# Shaping a nanobody against Streptococcus uberis SUB0431

The target is SUB0431, a UPF0298 family protein from Streptococcus uberis. Its site combines a patch of strands with neighbouring helical and loop residues, and the binder is a 120-residue nanobody.

Target sequence: MFEKQKRVGLVVYLYYNRDARKVHKYGDVYYHSKKGRYLVMYVNQNDLEEKMKELQKLKFVKEAVASAFDEIDHQFVGNLHREAN

Starting nanobody: QVQLVESGGGLVQAGGSLRLSCAASGFKVSRADNAWYRQAPGKQRELVAAIIVVGGTAYADFVKGRFTISRGNAKNTVYLQMNSLSVEDTAVYYCATGRSDASGRLKTYWGQGTQVTVSS

Modelled complex:
């Protein structure tokens, strides 16, 4: 179930890869896809709303989307960090 | 408003194939986690396959390479290709998506389900 984890994945899409370093101060960045121009970080579920609001205000952030990939990764065998494109 | 509508279920002989579709509205499938679950009579609902927002996939152990989850972004649809079906695959199959609600909490949204029946 997506609602059950205490940590949530946050995918931060950028207009430009060069702005990636600016995102690190908002959380623990786990992965940067230069091809997809996005970063992946973990946030606590209790902090998700505040973190989303902070990130969505940034001019260099295109979009921020919550993901349950951490719980899925613990429940399955597979490559959850693989880019599909 | 988030809606998920499954289709493509039906009766199939063992060894056969089906492709399930989950048509989504109210969000972009490319910007959400998506999953297929199934529930057989008298059993708990179990996760079958997941595709996370960045494209990675995972499968339950019982799938054993027989099923493939994918997205059709142009049609805003999530698919489950099911091959080499056996009687044990008989269940109602549900599409699910995880999204943040208005309060910022990650919530699961469900479709109504589509029946898959595998005959021997």
């Amino acid at each position: 179930m997506f609602e059950k984890q205490k940590r949530v994945g946050l995918v931060v899409y950028l207009y430009y890869n060069r702005d990636a370093r600016k995102v690190h101060k908002y959380g623990d960045v786990y992965y940067h896809s230069k091809k997809g121009r996005y970063l992946v970080m973990y946030v606590n579920q209790n902090d998700l709303e505040e973190k989303m609001k902070e990130l969505q205000k940034l001019k260099f952030v295109k979009e921020a989307v919550a993901s349950a990939f951490d719980e899925i990764d613990h429940q399955f065998v597979g490559n959850l960090h693989r880019e599909a494109n | 408003q988030v809606q998920l509508v499954e289709s493509g279920g039906g009766l199939v002989q063992a060894g056969g194939s089906l492709r399930l579709s989950c048509a989504a509205s109210g969000f972009k499938v490319s910007r959400a986690d998506n999953a297929w679950y199934r529930q057989a009579p008298g059993k708990q609902r179990e996760l079958v396959a997941a595709i996370i927002v960045v494209g990675g996939t995972a499968y339950a152990d019982f799938v054993k390479g027989r099923f493939t989850i994918s997205r059709g972004n142009a049609k805003n649809t999530v698919y489950l290709q099911m091959n080499s079906l056996s009687v044990e695959d008989t269940a109602v199959y549900y599409c699910a998506t995880g999204r943040s609600d208005a309060s910022g909490r990650l919530k699961t949204y469900w479709g109504q389900g589509t029946q898959v029946t595998v005959s021997s």

Numbering runs sequentially along each chain, without an antibody scheme. Every structure and effect on binding described here comes from computational prediction rather than measurement.

At the start, the binder's CDR2 lies against a largely hydrophobic surface that includes target V11, Y38, F69, I72, F76 and L80. In CDR1, R31 forms a salt bridge with target E63, while D33 hydrogen bonds to target S67 and the backbone of A68. The end of CDR3 meets the target's N-terminus. Each variant is built on, and compared with, the best design so far, called the parent sequence.

## CDR3 and the target's helices

After T97S, the binder is predicted to bind about as before. This CDR3 threonine only grazes target F2, and serine, which lacks its methyl group, does the same. The pose shifts, bringing binder T57 into hydrogen bonding with the backbone of target E83 and taking binder L106 off target F2, with no net benefit. The parent sequence keeps T97.

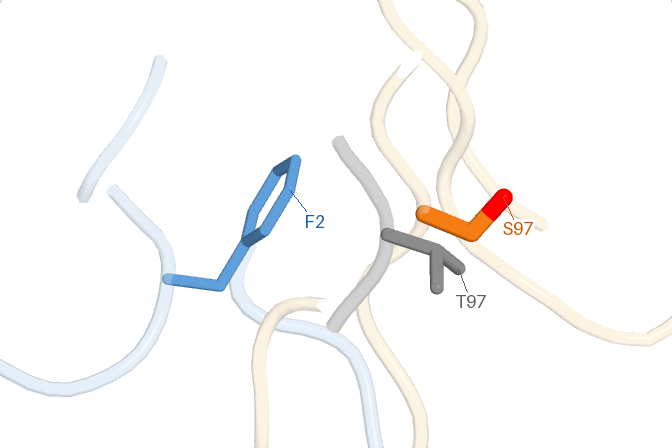
T97S beside target F2, with the old side chain in gray, the new one in orange and the target in blue. Dashes in these pictures mark polar contacts in a single prediction; only those that persist from model to model count as bonds in the text.

Variant G104Y, modelled against the target, shows essentially no change in affinity. Glycine at this CDR3 position just brushes target L48 and E49. Tyrosine lays its ring against E49, M52 and K53 on that target helix and hydrogen bonds to Q56. A larger footprint is evidently no guarantee of a better design, and the parent sequence stands.

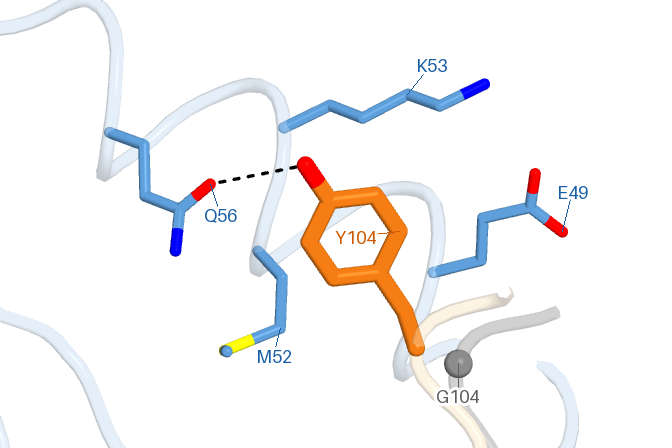
G104Y with target E49, M52, K53 and Q56.

The predicted effect of S100L on binding is negative. The CDR3 serine sits at the edge of contact with target L48 and A66. With leucine, the complex cannot be placed reliably, so there are no new contacts to interpret. A bulky nonpolar side chain may fit poorly here, and S100 stays.

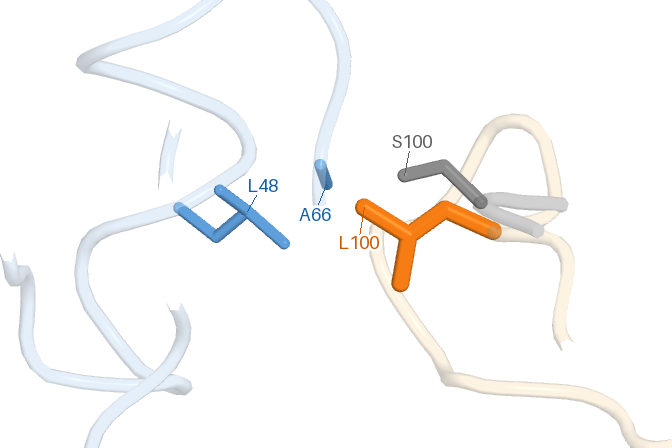
S100L with target L48 and A66.

## The hydrophobic patch and the middle of CDR3

For I52Y, predicted affinity is about unaltered. The CDR2 isoleucine rests on target F69 and L80, whereas tyrosine, in a shifted pose, meets target I72 and F76 and hydrogen bonds to the I72 backbone. Binder D33 and A35 pick up target F69, but binder A50 loses target I72. The larger ring seems to trade one set of contacts for another, and it is not kept.

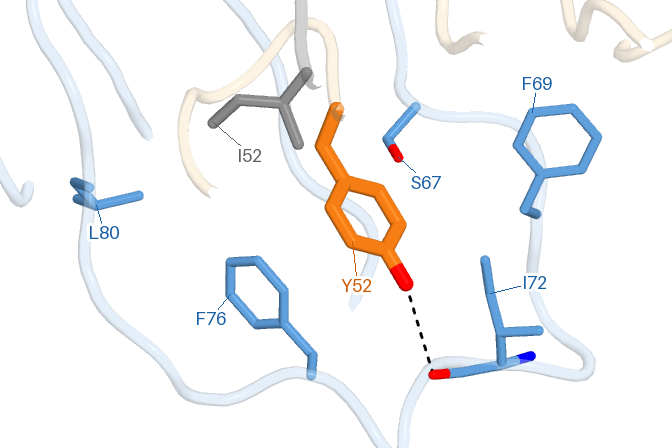
I52Y with target S67, F69, I72, F76 and L80.

The binder is next altered by A102S, and its modelled grip stays much as it was. Neither residue makes a lasting contact from this CDR3 position, so the added hydroxyl has no steady partner on the target. Some contacts appear elsewhere, including binder A50 against target F76, but the parent sequence retains alanine.

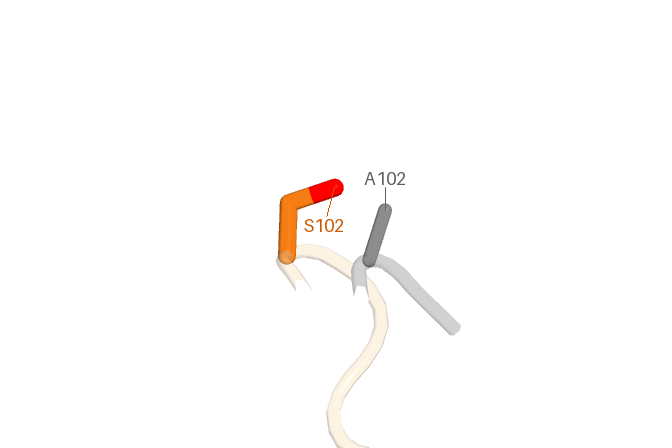
A102S, with no target residue near enough to be drawn.

Under evaluation next are G56A and G104Y together, and the result is a slightly tighter predicted binder than the parent sequence. In CDR2, G56 only skims target L80 and R82, while alanine's methyl group settles against L80. Binder Y104 again covers target E49, M52 and K53. Elsewhere, binder D33, L106 and T108 stop packing against target F2, with D33 gaining target I72 and L106 gaining target V8.

Since G104Y alone is neutral, the gain could come from the alanine or from the combination. Both substitutions enter the parent sequence.

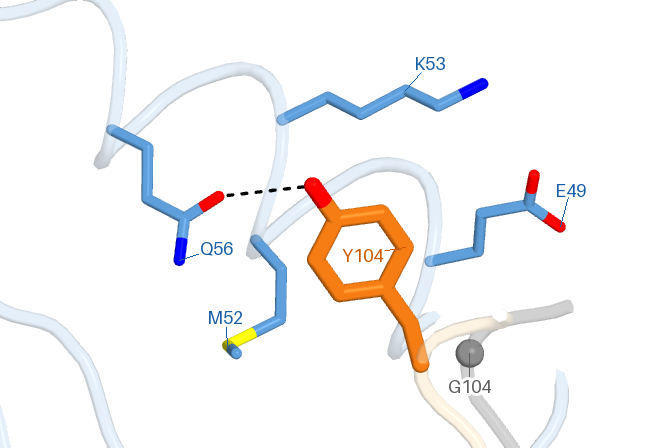
G104Y, one substitution of the pair, with target E49, M52, K53 and Q56.

## The target's strands and C-terminal loop

After V54I, the binder is expected to bind tighter. Valine in CDR2 sits against target V11 and Y38, both on strands, and isoleucine keeps the same partners. It preserves valine's branching next to the backbone and adds one carbon, which probably fills this hydrophobic spot more snugly. Although binder L47 loses contact with target Q75, I54 is carried forward.

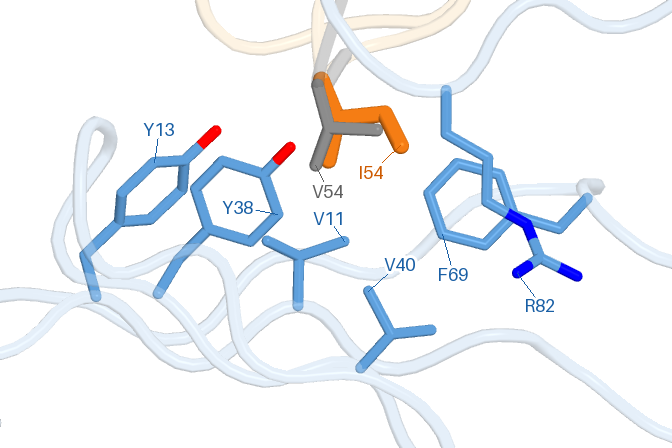
V54I with target V11, Y13, Y38, V40, F69 and R82.

Variant T57Q, assessed against the target, shows a loss in predicted affinity. Binder T57 pairs with target H81 through a hydrogen bond between their backbones. With glutamine, the pose moves and the backbone bonds to target R82 instead. Threonine favors extended conformations, so it may hold this part of CDR2 in register with the target loop. It remains in the parent sequence.

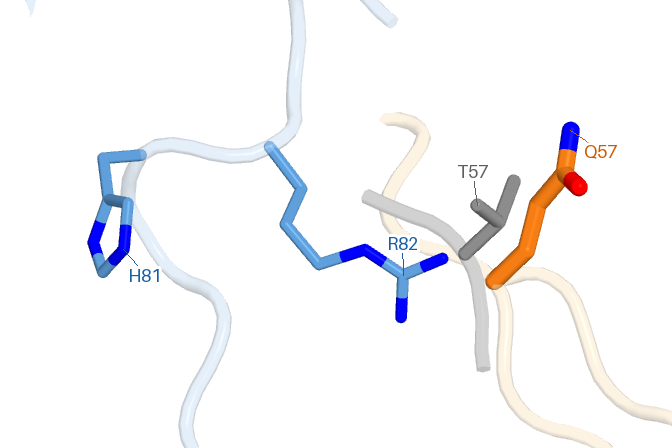
T57Q with target H81 and R82.

The combined effect of R31K, G98M and R105I on binding is computed to be roughly neutral. Binder R31 lies against target Y13, E63 and V65, close to the like charge of target K62. Lysine keeps the E63 salt bridge and avoids that close approach, but gives up Y13 and V65.

In CDR3, M98 reaches target A68 and I72, where glycine only grazed target F2, and position 105 hardly meets target Q45 with either side chain. The pose also shifts. Gains and losses may cancel, though this variant cannot separate them, and none of the three is kept.

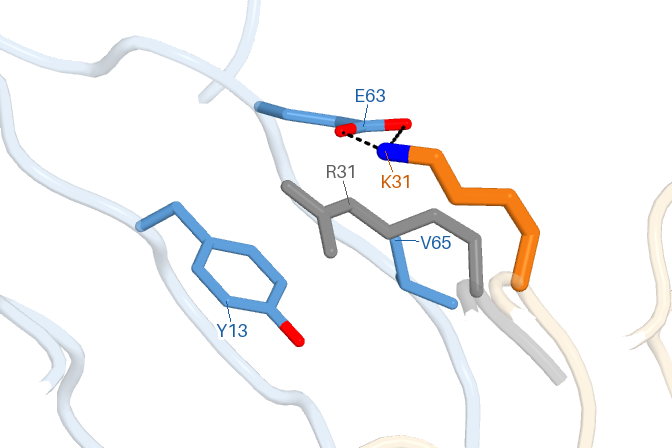
R31K with target Y13, E63 and V65.

With A58G, modelled affinity is largely unchanged. Removing this CDR2 methyl group reduces packing against target F76 to a light touch on F76 and L80. New contacts elsewhere, from binder I51 to target E83 and binder I54 to target V40, may compensate. The parent sequence is left as it is.

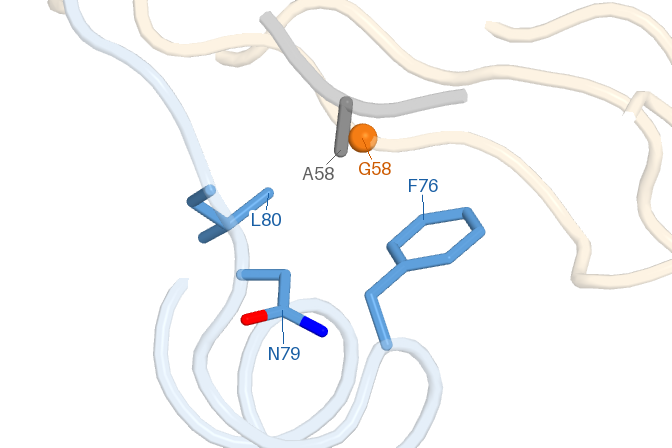
A58G with target F76, N79 and L80.

Altering the binder by I54F loosens its predicted grip. Phenylalanine contacts target Y38, V40 and F69, and its backbone hydrogen bonds to Y38, but isoleucine's contact with target V11 is gone. Packing also suffers farther away, between binder I52 and target I72, binder R31 and target E63, and binder Y104 and target K53.

Read alongside V54I, this suggests a spot with room for a slightly larger aliphatic group, where a rigid ring fits only at a cost to the wider interface. I54 stays.

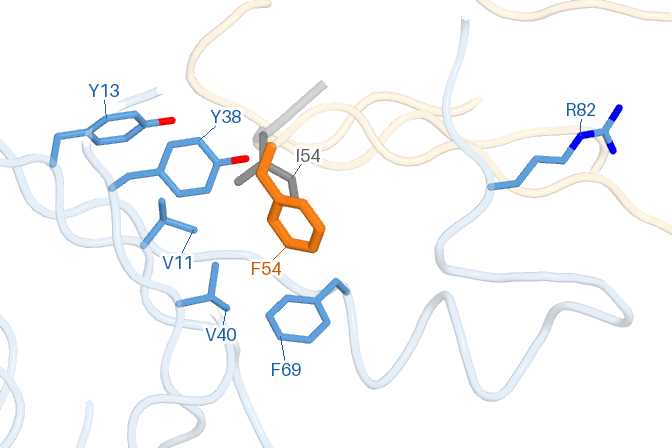
I54F with target V11, Y13, Y38, V40, F69 and R82.

## Around target A68 and F76

The substitution under test is now G98V, and it gives a slightly tighter predicted binder than the parent sequence. Glycine makes only glancing contact with target F2, while valine rests against target A68. A small nonpolar group suits that alanine and may also stiffen the base of CDR3. Methionine reached A68 too, without a gain, but it came with two other substitutions. V98 joins the parent sequence.

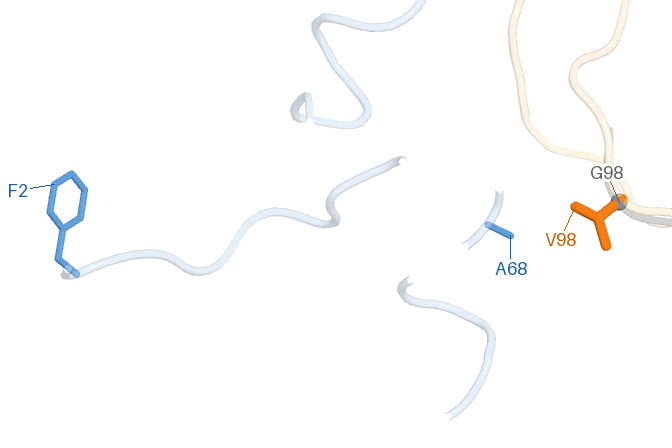
G98V with target F2 and A68.

After Y59F, the binder is expected to bind much as before. This CDR2 tyrosine is only marginally in contact with target F76, and phenylalanine is similarly peripheral to target F76 and N79. Binder D61 gains a backbone hydrogen bond with target V77, while binder R31 loses target V65. The hydroxyl appears to matter little, and the substitution is not adopted.

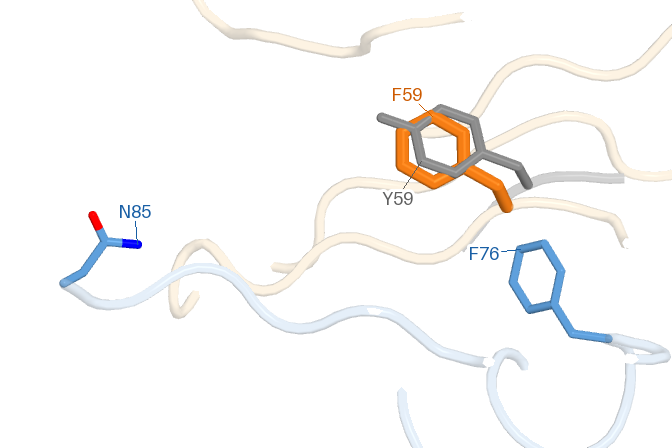
Y59F with target F76 and N85.

The variant combining I52V, A58G and K107R shows a slight gain in computed affinity. In the parent sequence, binder I52 leans on target F69, and the smaller valine meets both F69 and I72. Glycine at binder position 58 again gives up firm contact with target F76, and neither lysine nor arginine at 107 holds a steady target partner. Binder I54 now reaches target F69 as well.

Smaller side chains may let CDR2 settle more comfortably. A58G alone was neutral in an earlier parent sequence and the other two are not tested singly, so no one substitution earns the credit. All three are carried forward.

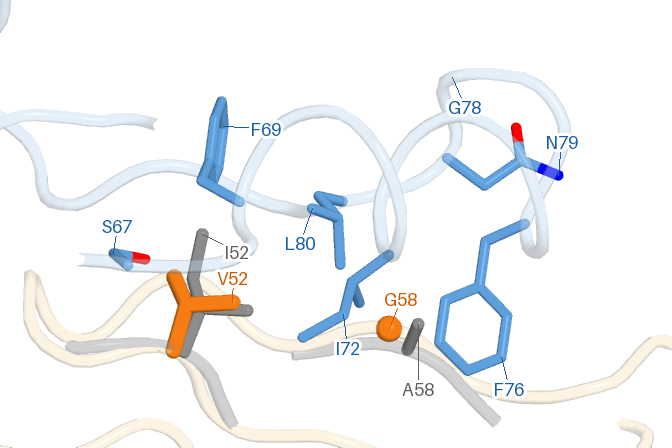
I52V and A58G with target residues including F69, I72, F76, N79 and L80.

The predicted effect of Y59V on binding is positive. Valine, like tyrosine, only brushes target F76, so the contacts do not explain the gain. Because phenylalanine made little difference, one possibility is that replacing the ring with a compact, strand-favoring residue helps the shape of CDR2. V59 is kept.

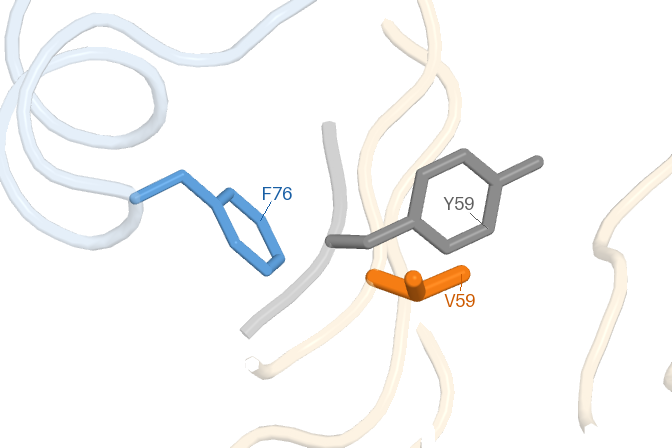
Y59V with target F76.

## The whole interface

The best design overall carries I52V, V54I, G56A, A58G, Y59V, G98V, G104Y and K107R. It is predicted to bind far better than the starting nanobody, with moderate confidence in the modelled interface.

Final nanobody: QVQLVESGGGLVQAGGSLRLSCAASGFKVSRADNAWYRQAPGKQRELVAAIVVIGATGVADFVKGRFTISRGNAKNTVYLQMNSLSVEDTAVYYCATVRSDASYRLRTYWGQGTQVTVSS

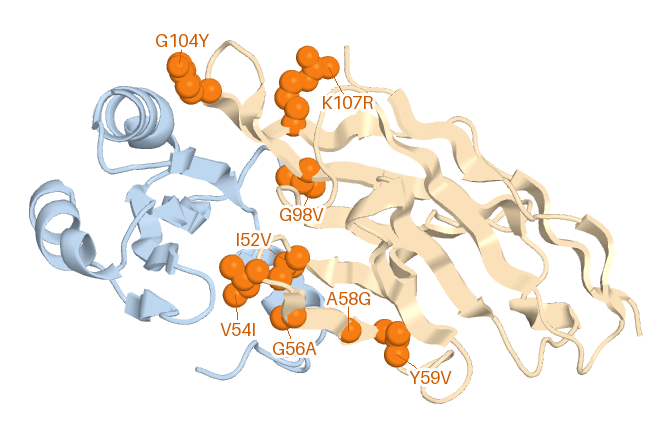
The final complex, with the target in pale blue, the binder in pale orange and side chains that differ from the start as orange spheres.

The predictions favor compact nonpolar side chains over the target's hydrophobic patch. Binder I54 covers target V11, Y38 and F69, binder V52 meets target F69 and I72, and binder L47 and A50 rest on target F76. Valine is also favored at binder position 59, and slightly at 98, although neither is a main contact in the final complex.

Around that patch, the favored design keeps binder R31 for its salt bridge with target E63, binder D33 for hydrogen bonds to target S67 and A68, and binder T57 for backbone pairing with target H81, with the small A56 against target R82. In CDR3, aromatic Y104 lies along the target helix from E49 to Q56, and aliphatic L106 covers target V8, A66 and A68.

The predictions argue against phenylalanine at binder position 54, glutamine at 57 and leucine at 100. For this target, they mostly favor closely fitted aliphatic side chains, with the polar anchors left in place.